Substitutions in a nanobody against an AsnC-like protein

The target is an AsnC-like helix-turn-helix protein from Thermomonosporaceae.

Target sequence: MNAIAPSAVRPETGRAVRPETGREAALEALVRVRLVGGAEHEQFEKHLRAEATVVDAWRLAGDCDYEVRLSCRTLADLDIAVGELRSAGGHTSTTLVLHRVNLDEQ

Starting nanobody, numbered sequentially along the chain: EVQLVESGGGLVKPGGSLRLSCAASGRTDSILFMAWFRQAPGKEREFVSAIRRGGFTVYADSVKGRFTISRDNAKNSLYLQMNSLRAEDTAVYYCAALVEPGLVKEPEEVDYWGQGTLVTVSS

Structure prediction before any mutation:
């Protein structure tokens, strides 16, 4: 429950009628990266480890080299994060995640 | 909740060295990155260095080669070894933690701050 007790809007203990100061839900994106211009896989992977917006990454076979899942706090932050991937690697293709499908739900 | 307490600041001459410590307590298993920021008088708080849970390190260009960040997971402590100090390194240094994904270099996206420790580099 939340209106008084649980958690999506997190009222403080001893509630006052004012807006909860909390973070909005994270924006997630899947970014496919193709390394170009002599970009090295090891150097790109070091870049991924340096970024707290990178929450998953996969090395791929095929036309793209990586898929990267980003989690950002705002669209402006997402734009910055994608730009940093492009600078480190080369070509990017970005798809915004609308929601994750929970396969364990009844 | 995470608490961060810095120590080790002080007065040092140019070219000298200093080692900062940050003790973390509380829900430390939730920390994705720990970081150092600094704020010189009249300037905005700026990124210095970060270390991810897995040990990978990141440095601002201005400190690369002179500063070394490290972490002792057993003690939940973060360190910053500062060598070859310059007058422009004078600032209050803050320990920082991110527990949610975010831009680690942006002060606004830090989830927890320490209270800071003053480093003065002066002749």
């Amino acid at each position: 429950m939340n209106a008084i007790a649980p958690s999506a809007v997190r009222p403080e203990t001893g509630r006052a009628v004012r807006p909860e100061t909390g973070r909005e839900a994270a924006l997630e994106a899947l970014v496919r990266v193709r390394l170009v211009g002599g970009a090295e896989h090891e150097q790109f992977e070091k870049h991924l480890r340096a970024e707290a917006t990178v929450v998953d990454a996969w090395r791929l076979a095929g036309d793209c080299d990586y898929e990267v899942r980003l989690s950002c706090r705002t669209l402006a932050d997402l734009d910055i994060a994608v730009g940093e991937l492009r600078s480190a690697g080369g070509h990017t293709s970005t798809t915004l995640v609308l929601h994750r499908v929970n396969l364990d739900e009844q | 909740e995470v608490q961060l307490v810095e120590s080790g600041g002080g007065l040092v001459k140019p070219g000298g060295s200093l080692r900062l410590s940050c003790a973390a307590s509380g829900r430390t298993d939730s920390i994705l990155f720990m970081a150092w920021f600094r704020q010189a008088p009249g300037k905005e708080r700026e990124f210095v260095s970060a270390i991810r849970r897995g040990g990978f390190t990141v440095y601002a260009d201005s400190v690369k080669g002179r500063f070394t960040i490290s972490r002792d997971n057993a003690k939940n402590s973060l360190y910053l070894q500062m060598n070859s100090l310059r007058a422009e390194d004078t600032a209050v240094y803050y320990c920082a933690a991110l527990v949610e994904p975010g831009l680690v270099k942006e002060p606004e996206e830090v989830d927890y701050w320490g209270q800071g420790t003053l480093v003065t580099v002066s002749s």

All effects on binding described here come from computed structures, and none has been measured at the bench.

The first round puts glutamine in place of Gly102, a residue of the binder's CDR3 loop whose backbone hydrogen-bonds to that of target Thr53. The predicted effect on binding is strongly detrimental, so the starting design remains the baseline. No reliable pose emerges. Glutamine has the same backbone groups to offer, so that bond alone does not explain the loss.

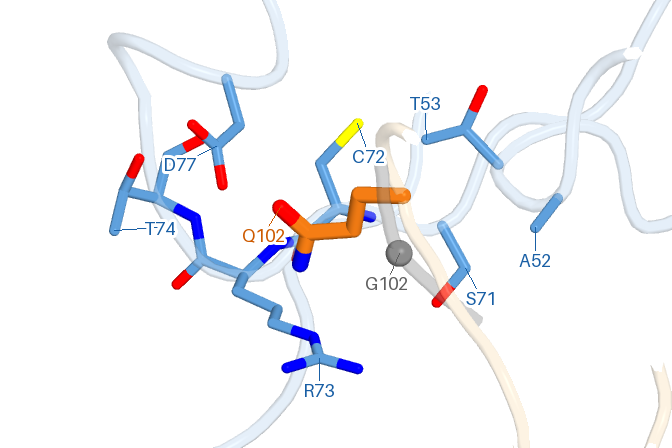
Glutamine (orange) in place of binder Gly102 (gray), overlaid on the baseline pose, with target residues including Thr53 and Arg73 in blue. Each close-up shows one of several predicted models, with close polar atoms joined by dashes; some don't hold up in repeat predictions, and the text doesn't count them.

The next round combines lysine in place of Gly102 with tyrosine in place of Leu103, which rests against target Thr53, Asp77 and Ile80. Introduced into this binder, the pair is a large setback for predicted binding and is dropped. The docking becomes uncertain, and this round cannot apportion the blame.

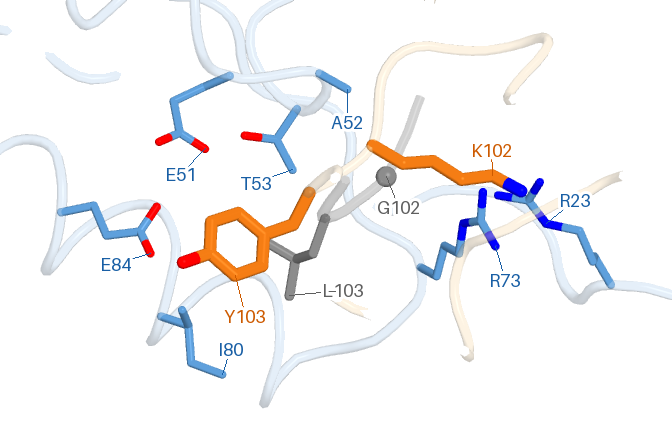
Lysine and tyrosine in place of binder Gly102 and Leu103, overlaid on the baseline pose near target Thr53 and Ile80.

In CDR2, serine goes in place of Arg52, which lies against target Arg49 and hydrogen-bonds to its backbone. The change sharply decreases predicted affinity, and the baseline stands. No convincing complex forms, probably because serine is too short to reach that backbone.

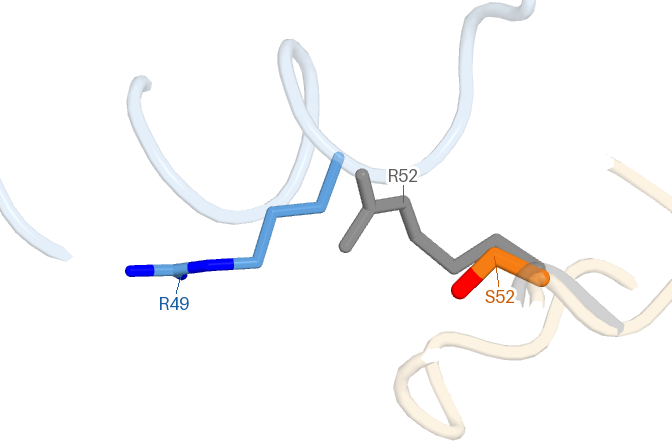
Serine in place of binder Arg52, overlaid on the baseline pose beside target Arg49.

Next come serine in place of Glu109 and valine in place of Tyr112, both in CDR3. Glu109 meets target Arg73 through packing, a salt bridge and a backbone hydrogen bond, and sits near target Asp77; Tyr112 has no lasting contact. The computed effect is favorable, and this variant becomes the baseline. Ser109 keeps only the backbone bond. Binder Val104 gains packing and a backbone hydrogen bond with target Glu51, while binder Pro101 loses its bond to Arg73. Relief of repulsion from Asp77 may outweigh the lost salt bridge, but neither substitution is tested alone.

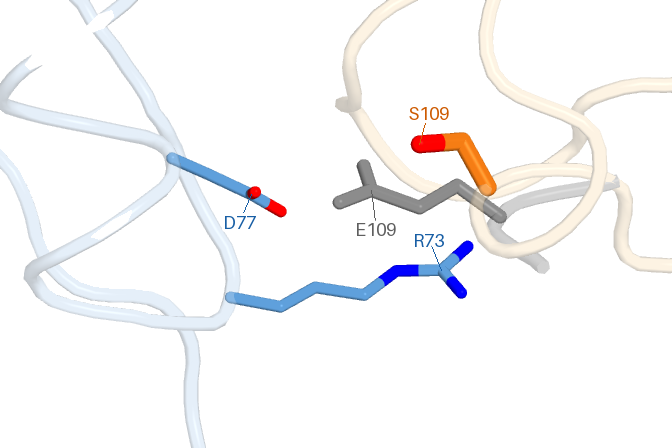
Serine in place of binder Glu109, with target Arg73 and Asp77.

In CDR1, glycine goes in place of Phe33, whose ring covers target Ala50, Glu51 and Ala52. This is a major setback for modelled binding, so phenylalanine stays. The binder has no clear placement, plausibly because glycine leaves nothing to cover this patch at the end of a target helix.

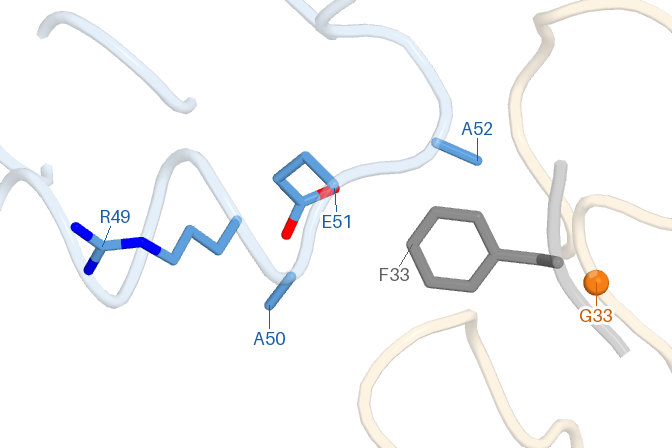
Glycine in place of binder Phe33, with target Ala50, Glu51 and Ala52.

Aspartate is then tried in place of Gly102, the backbone partner of target Thr53. The change greatly decreases expected affinity and is set aside. With no trustworthy pose to inspect, the cause remains open.

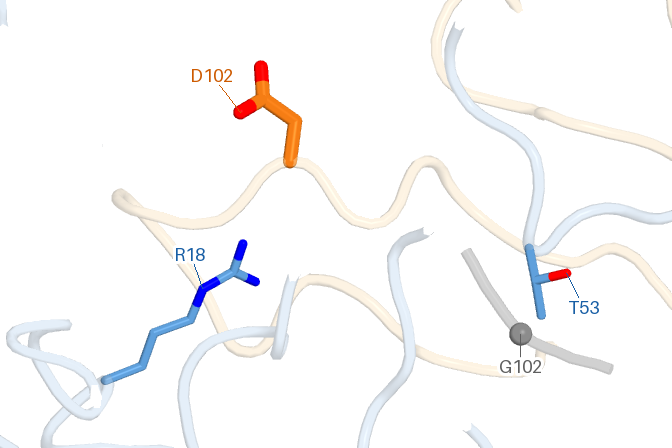
Aspartate in place of binder Gly102, overlaid on the baseline pose near target Arg18 and Thr53.

Tryptophan in place of Arg52 alters the side chain that bonds to the backbone of target Arg49. Its predicted effect is severely detrimental, and arginine is retained. The binding mode is unresolved; a rigid, bulky ring probably cannot position a hydrogen-bond donor as flexible arginine does.

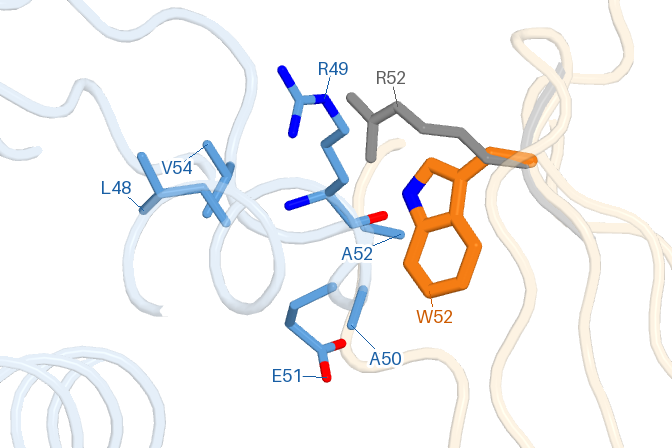
Tryptophan in place of binder Arg52, overlaid on the baseline pose near target Arg49 and Glu51.

Tyrosine in place of Leu103 now appears alone, at the contact with target Thr53, Asp77 and Ile80. It is a large setback for computed binding, and the baseline holds. No dependable pose results, suggesting that the site cannot accommodate a larger ring with a polar tip.

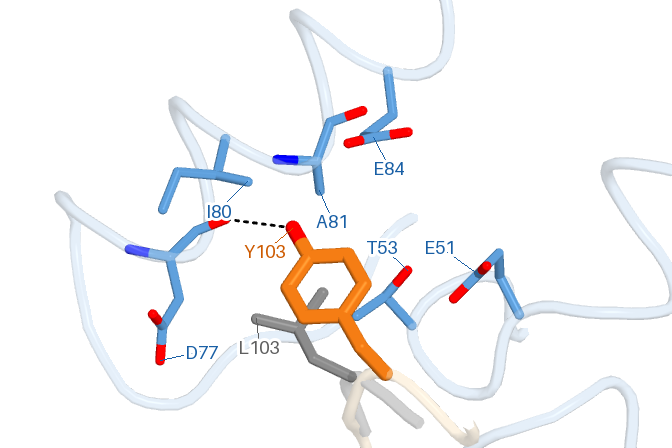
Tyrosine in place of binder Leu103, with target Thr53, Asp77 and Ile80.

Another round puts lysine in place of Arg52, opposite target Arg49. Predicted affinity decreases steeply, and the substitution is discarded. The complex is poorly defined even though the positive charge survives. The likely requirement is arginine's flat guanidinium group, with its longer reach and multiple hydrogen-bond donors.

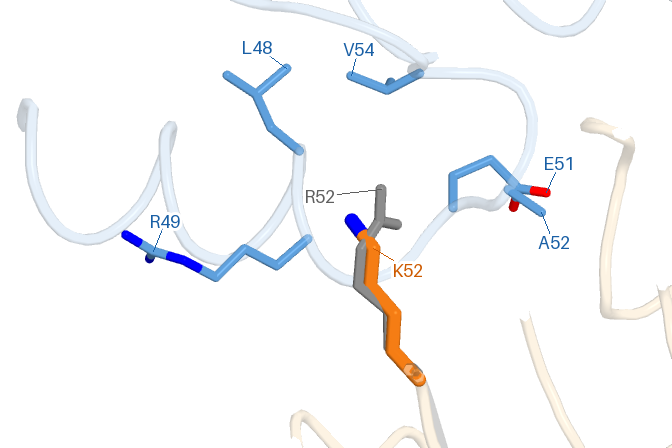
Lysine in place of binder Arg52, overlaid on the baseline pose near target Arg49 and Glu51.

Isoleucine in place of Leu103 presents an isomer to target Thr53, Asp77 and Ile80. The effect on modelled binding is detrimental, so leucine remains. Isoleucine touches the same residues, so the contacts do not explain the difference, although branching nearer the backbone may make the fit less snug.

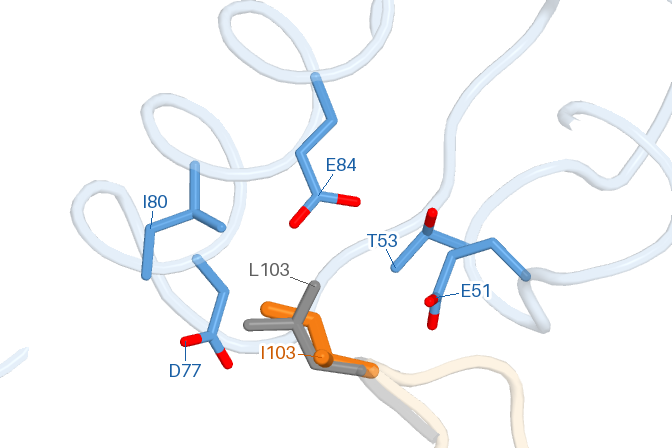
Isoleucine in place of binder Leu103, with target Thr53, Asp77 and Ile80.

In CDR2, methionine goes in place of Phe56, which lies along a target helix at Lys46, Arg49 and Ala50. This is a severe setback for predicted binding and is not kept. The binder finds no settled position. Methionine is also hydrophobic, so the ring's broad, flat face is probably what matters.

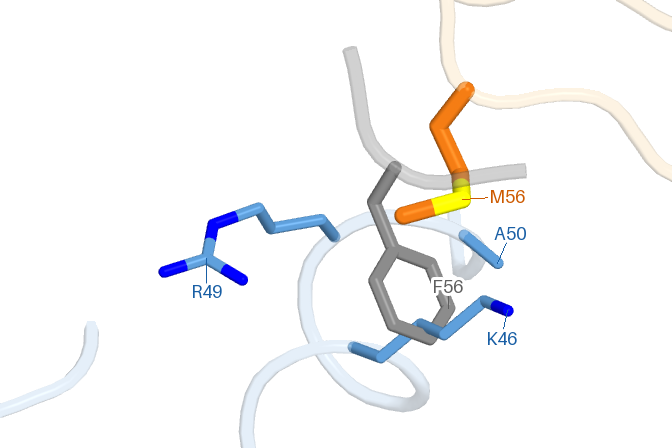
Methionine in place of binder Phe56, with target Lys46, Arg49 and Ala50.

In CDR3, alanine goes in place of Asp111, which in this baseline forms salt bridges with target Arg23 and Arg73. The change greatly decreases computed affinity, and aspartate stays. No credible pose is found, presumably because a methyl group cannot pair with these positively charged loop residues.

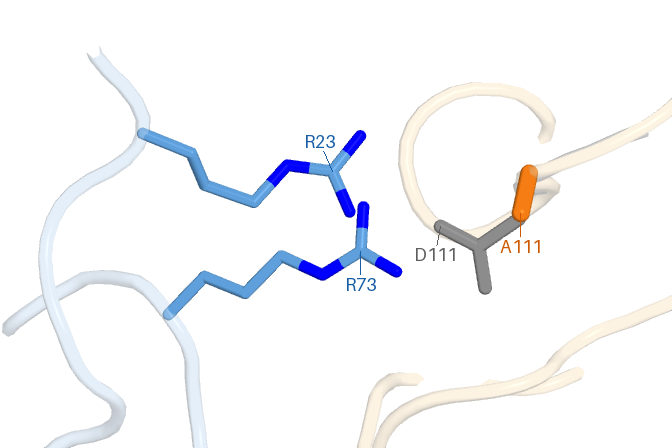
Alanine in place of binder Asp111, overlaid on the baseline pose near target Arg23 and Arg73.

Isoleucine follows in place of Phe33, over target Ala50, Glu51 and Ala52. The expected effect on binding is strongly detrimental, leaving the baseline unchanged. The docking is unreliable, as with glycine, which suggests that this patch needs the shape of a ring as well as a nonpolar surface.

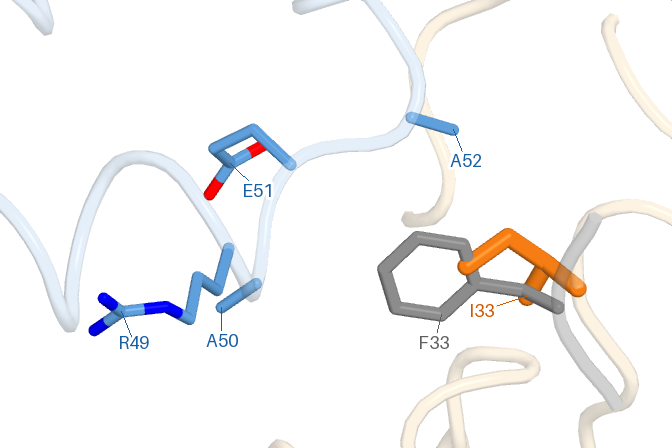
Isoleucine in place of binder Phe33, with target Ala50, Glu51 and Ala52.

Glutamate in place of Arg52 reverses the charge beside target Arg49. It is a major setback for predicted binding and is dropped. No clear complex emerges. Although an acid might seem a natural partner for Arg49, the original hydrogen bond goes to the backbone, and glutamate presumably lacks the donor needed.

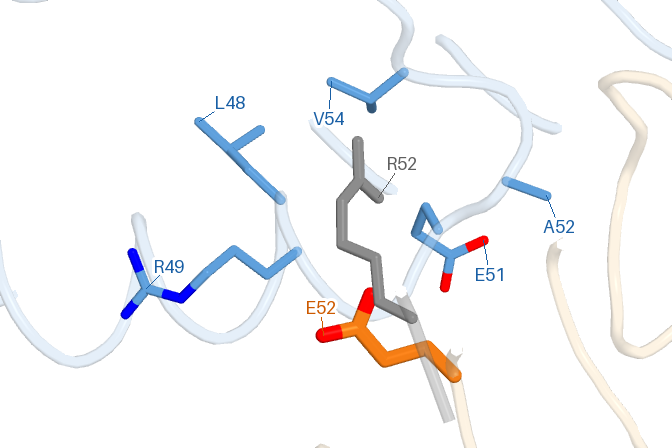
Glutamate in place of binder Arg52, with target Arg49 and Glu51.

Tyrosine then goes in place of Val110, a CDR3 residue with no persistent target contact. The change increases predicted affinity and joins the baseline. Tyr110 has no persistent contact either, but the pose shifts, and binder Leu98 and Val104 now pack against target Ala52. The benefit appears indirect, perhaps arising from the way the loop is supported.

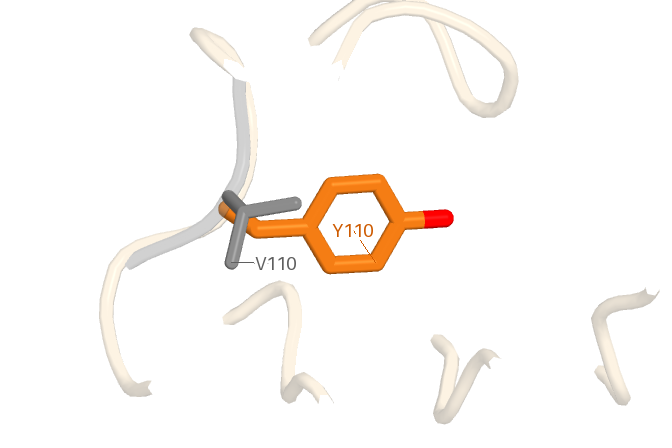
Tyrosine in place of binder Val110, with the previous binder overlaid on the new pose and no target residue near enough to draw.

Threonine is tried in place of Leu103, the neighbor of target Thr53, Asp77 and Ile80. The computed effect is heavily detrimental, and leucine is retained. The binder shifts, and Thr103 only grazes target Glu51 and Thr53. A shorter, more polar side chain probably cannot supply the hydrophobic contact with Ile80.

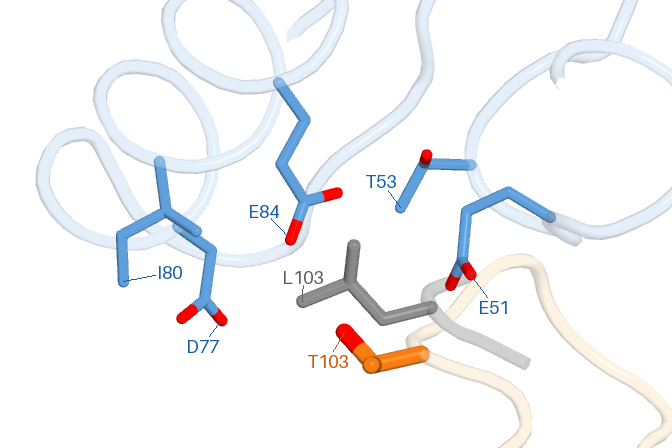
Threonine in place of binder Leu103, with target Glu51, Thr53 and Ile80.

Arginine goes in place of Glu106, a CDR3 residue without a regular partner on the target. This is an improvement for predicted binding and is carried forward. Arg106 forms a salt bridge with target Asp77. The likely gain comes from offering a long, positive side chain to an acidic spot on a helix.

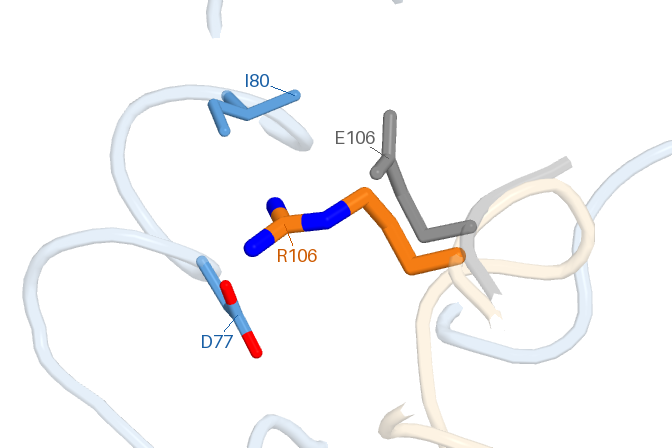
Arginine in place of binder Glu106, with target Asp77 and Ile80.

Glutamate goes in place of Gly102, still bonded to the backbone of target Thr53. The change leaves predicted affinity about the same, so the baseline keeps glycine. Glu102 preserves that bond, packs against target Cys72, Arg73 and Asp77, and hydrogen-bonds to the Arg73 backbone. Repulsion from Asp77 may cancel these gains. A side chain can evidently fit here, though the earlier substitutions at this position were made on different baselines.

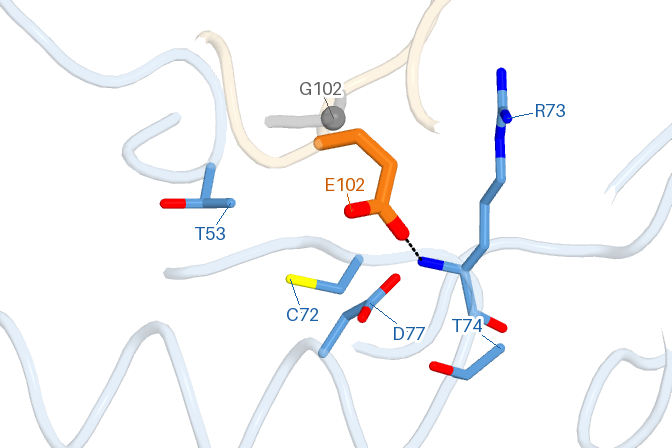
Glutamate in place of binder Gly102, with target Thr53, Cys72, Arg73 and Asp77.

The best design overall carries Arg106, Ser109, Tyr110 and Val112. It is predicted to bind far better than the start, through a confidently modelled interface.

Its sequence: EVQLVESGGGLVKPGGSLRLSCAASGRTDSILFMAWFRQAPGKEREFVSAIRRGGFTVYADSVKGRFTISRDNAKNSLYLQMNSLRAEDTAVYYCAALVEPGLVKRPESYDVWGQGTLVTVSS

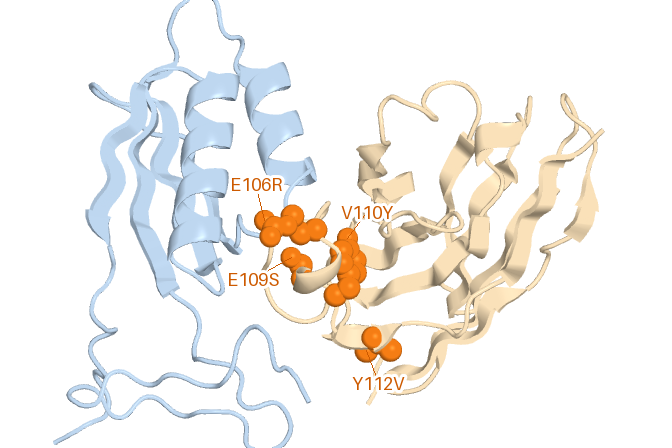
The final complex, with the target pale blue, the binder pale orange and the side chains that differ from the start as orange spheres.

Against this target, the predictions favor phenylalanine at binder positions 33 and 56, covering the surface around target Ala50, and arginine at 52, bonding to the backbone of target Arg49 and Glu51. In CDR3 they favor leucine at 103 against target Thr53 and Ile80, and a backbone bond from position 102 to Thr53, for which glycine suffices and glutamate is tolerated in the best design. Charges do best when matched locally, with binder Asp111 facing target Arg23 and Arg73, and binder Arg106 facing target Asp77. Tyr110 and the pairing of Ser109 with Val112 are also preferred, although positions 110 and 112 make no lasting contact.

The predictions argue against removing either phenylalanine ring, replacing Arg52 even with lysine, changing the size or branching of Leu103, or stripping the charge from Asp111. They also disfavor glutamine or aspartate at 102 on the baselines tested, and suggest caution with acidic side chains near target Asp77.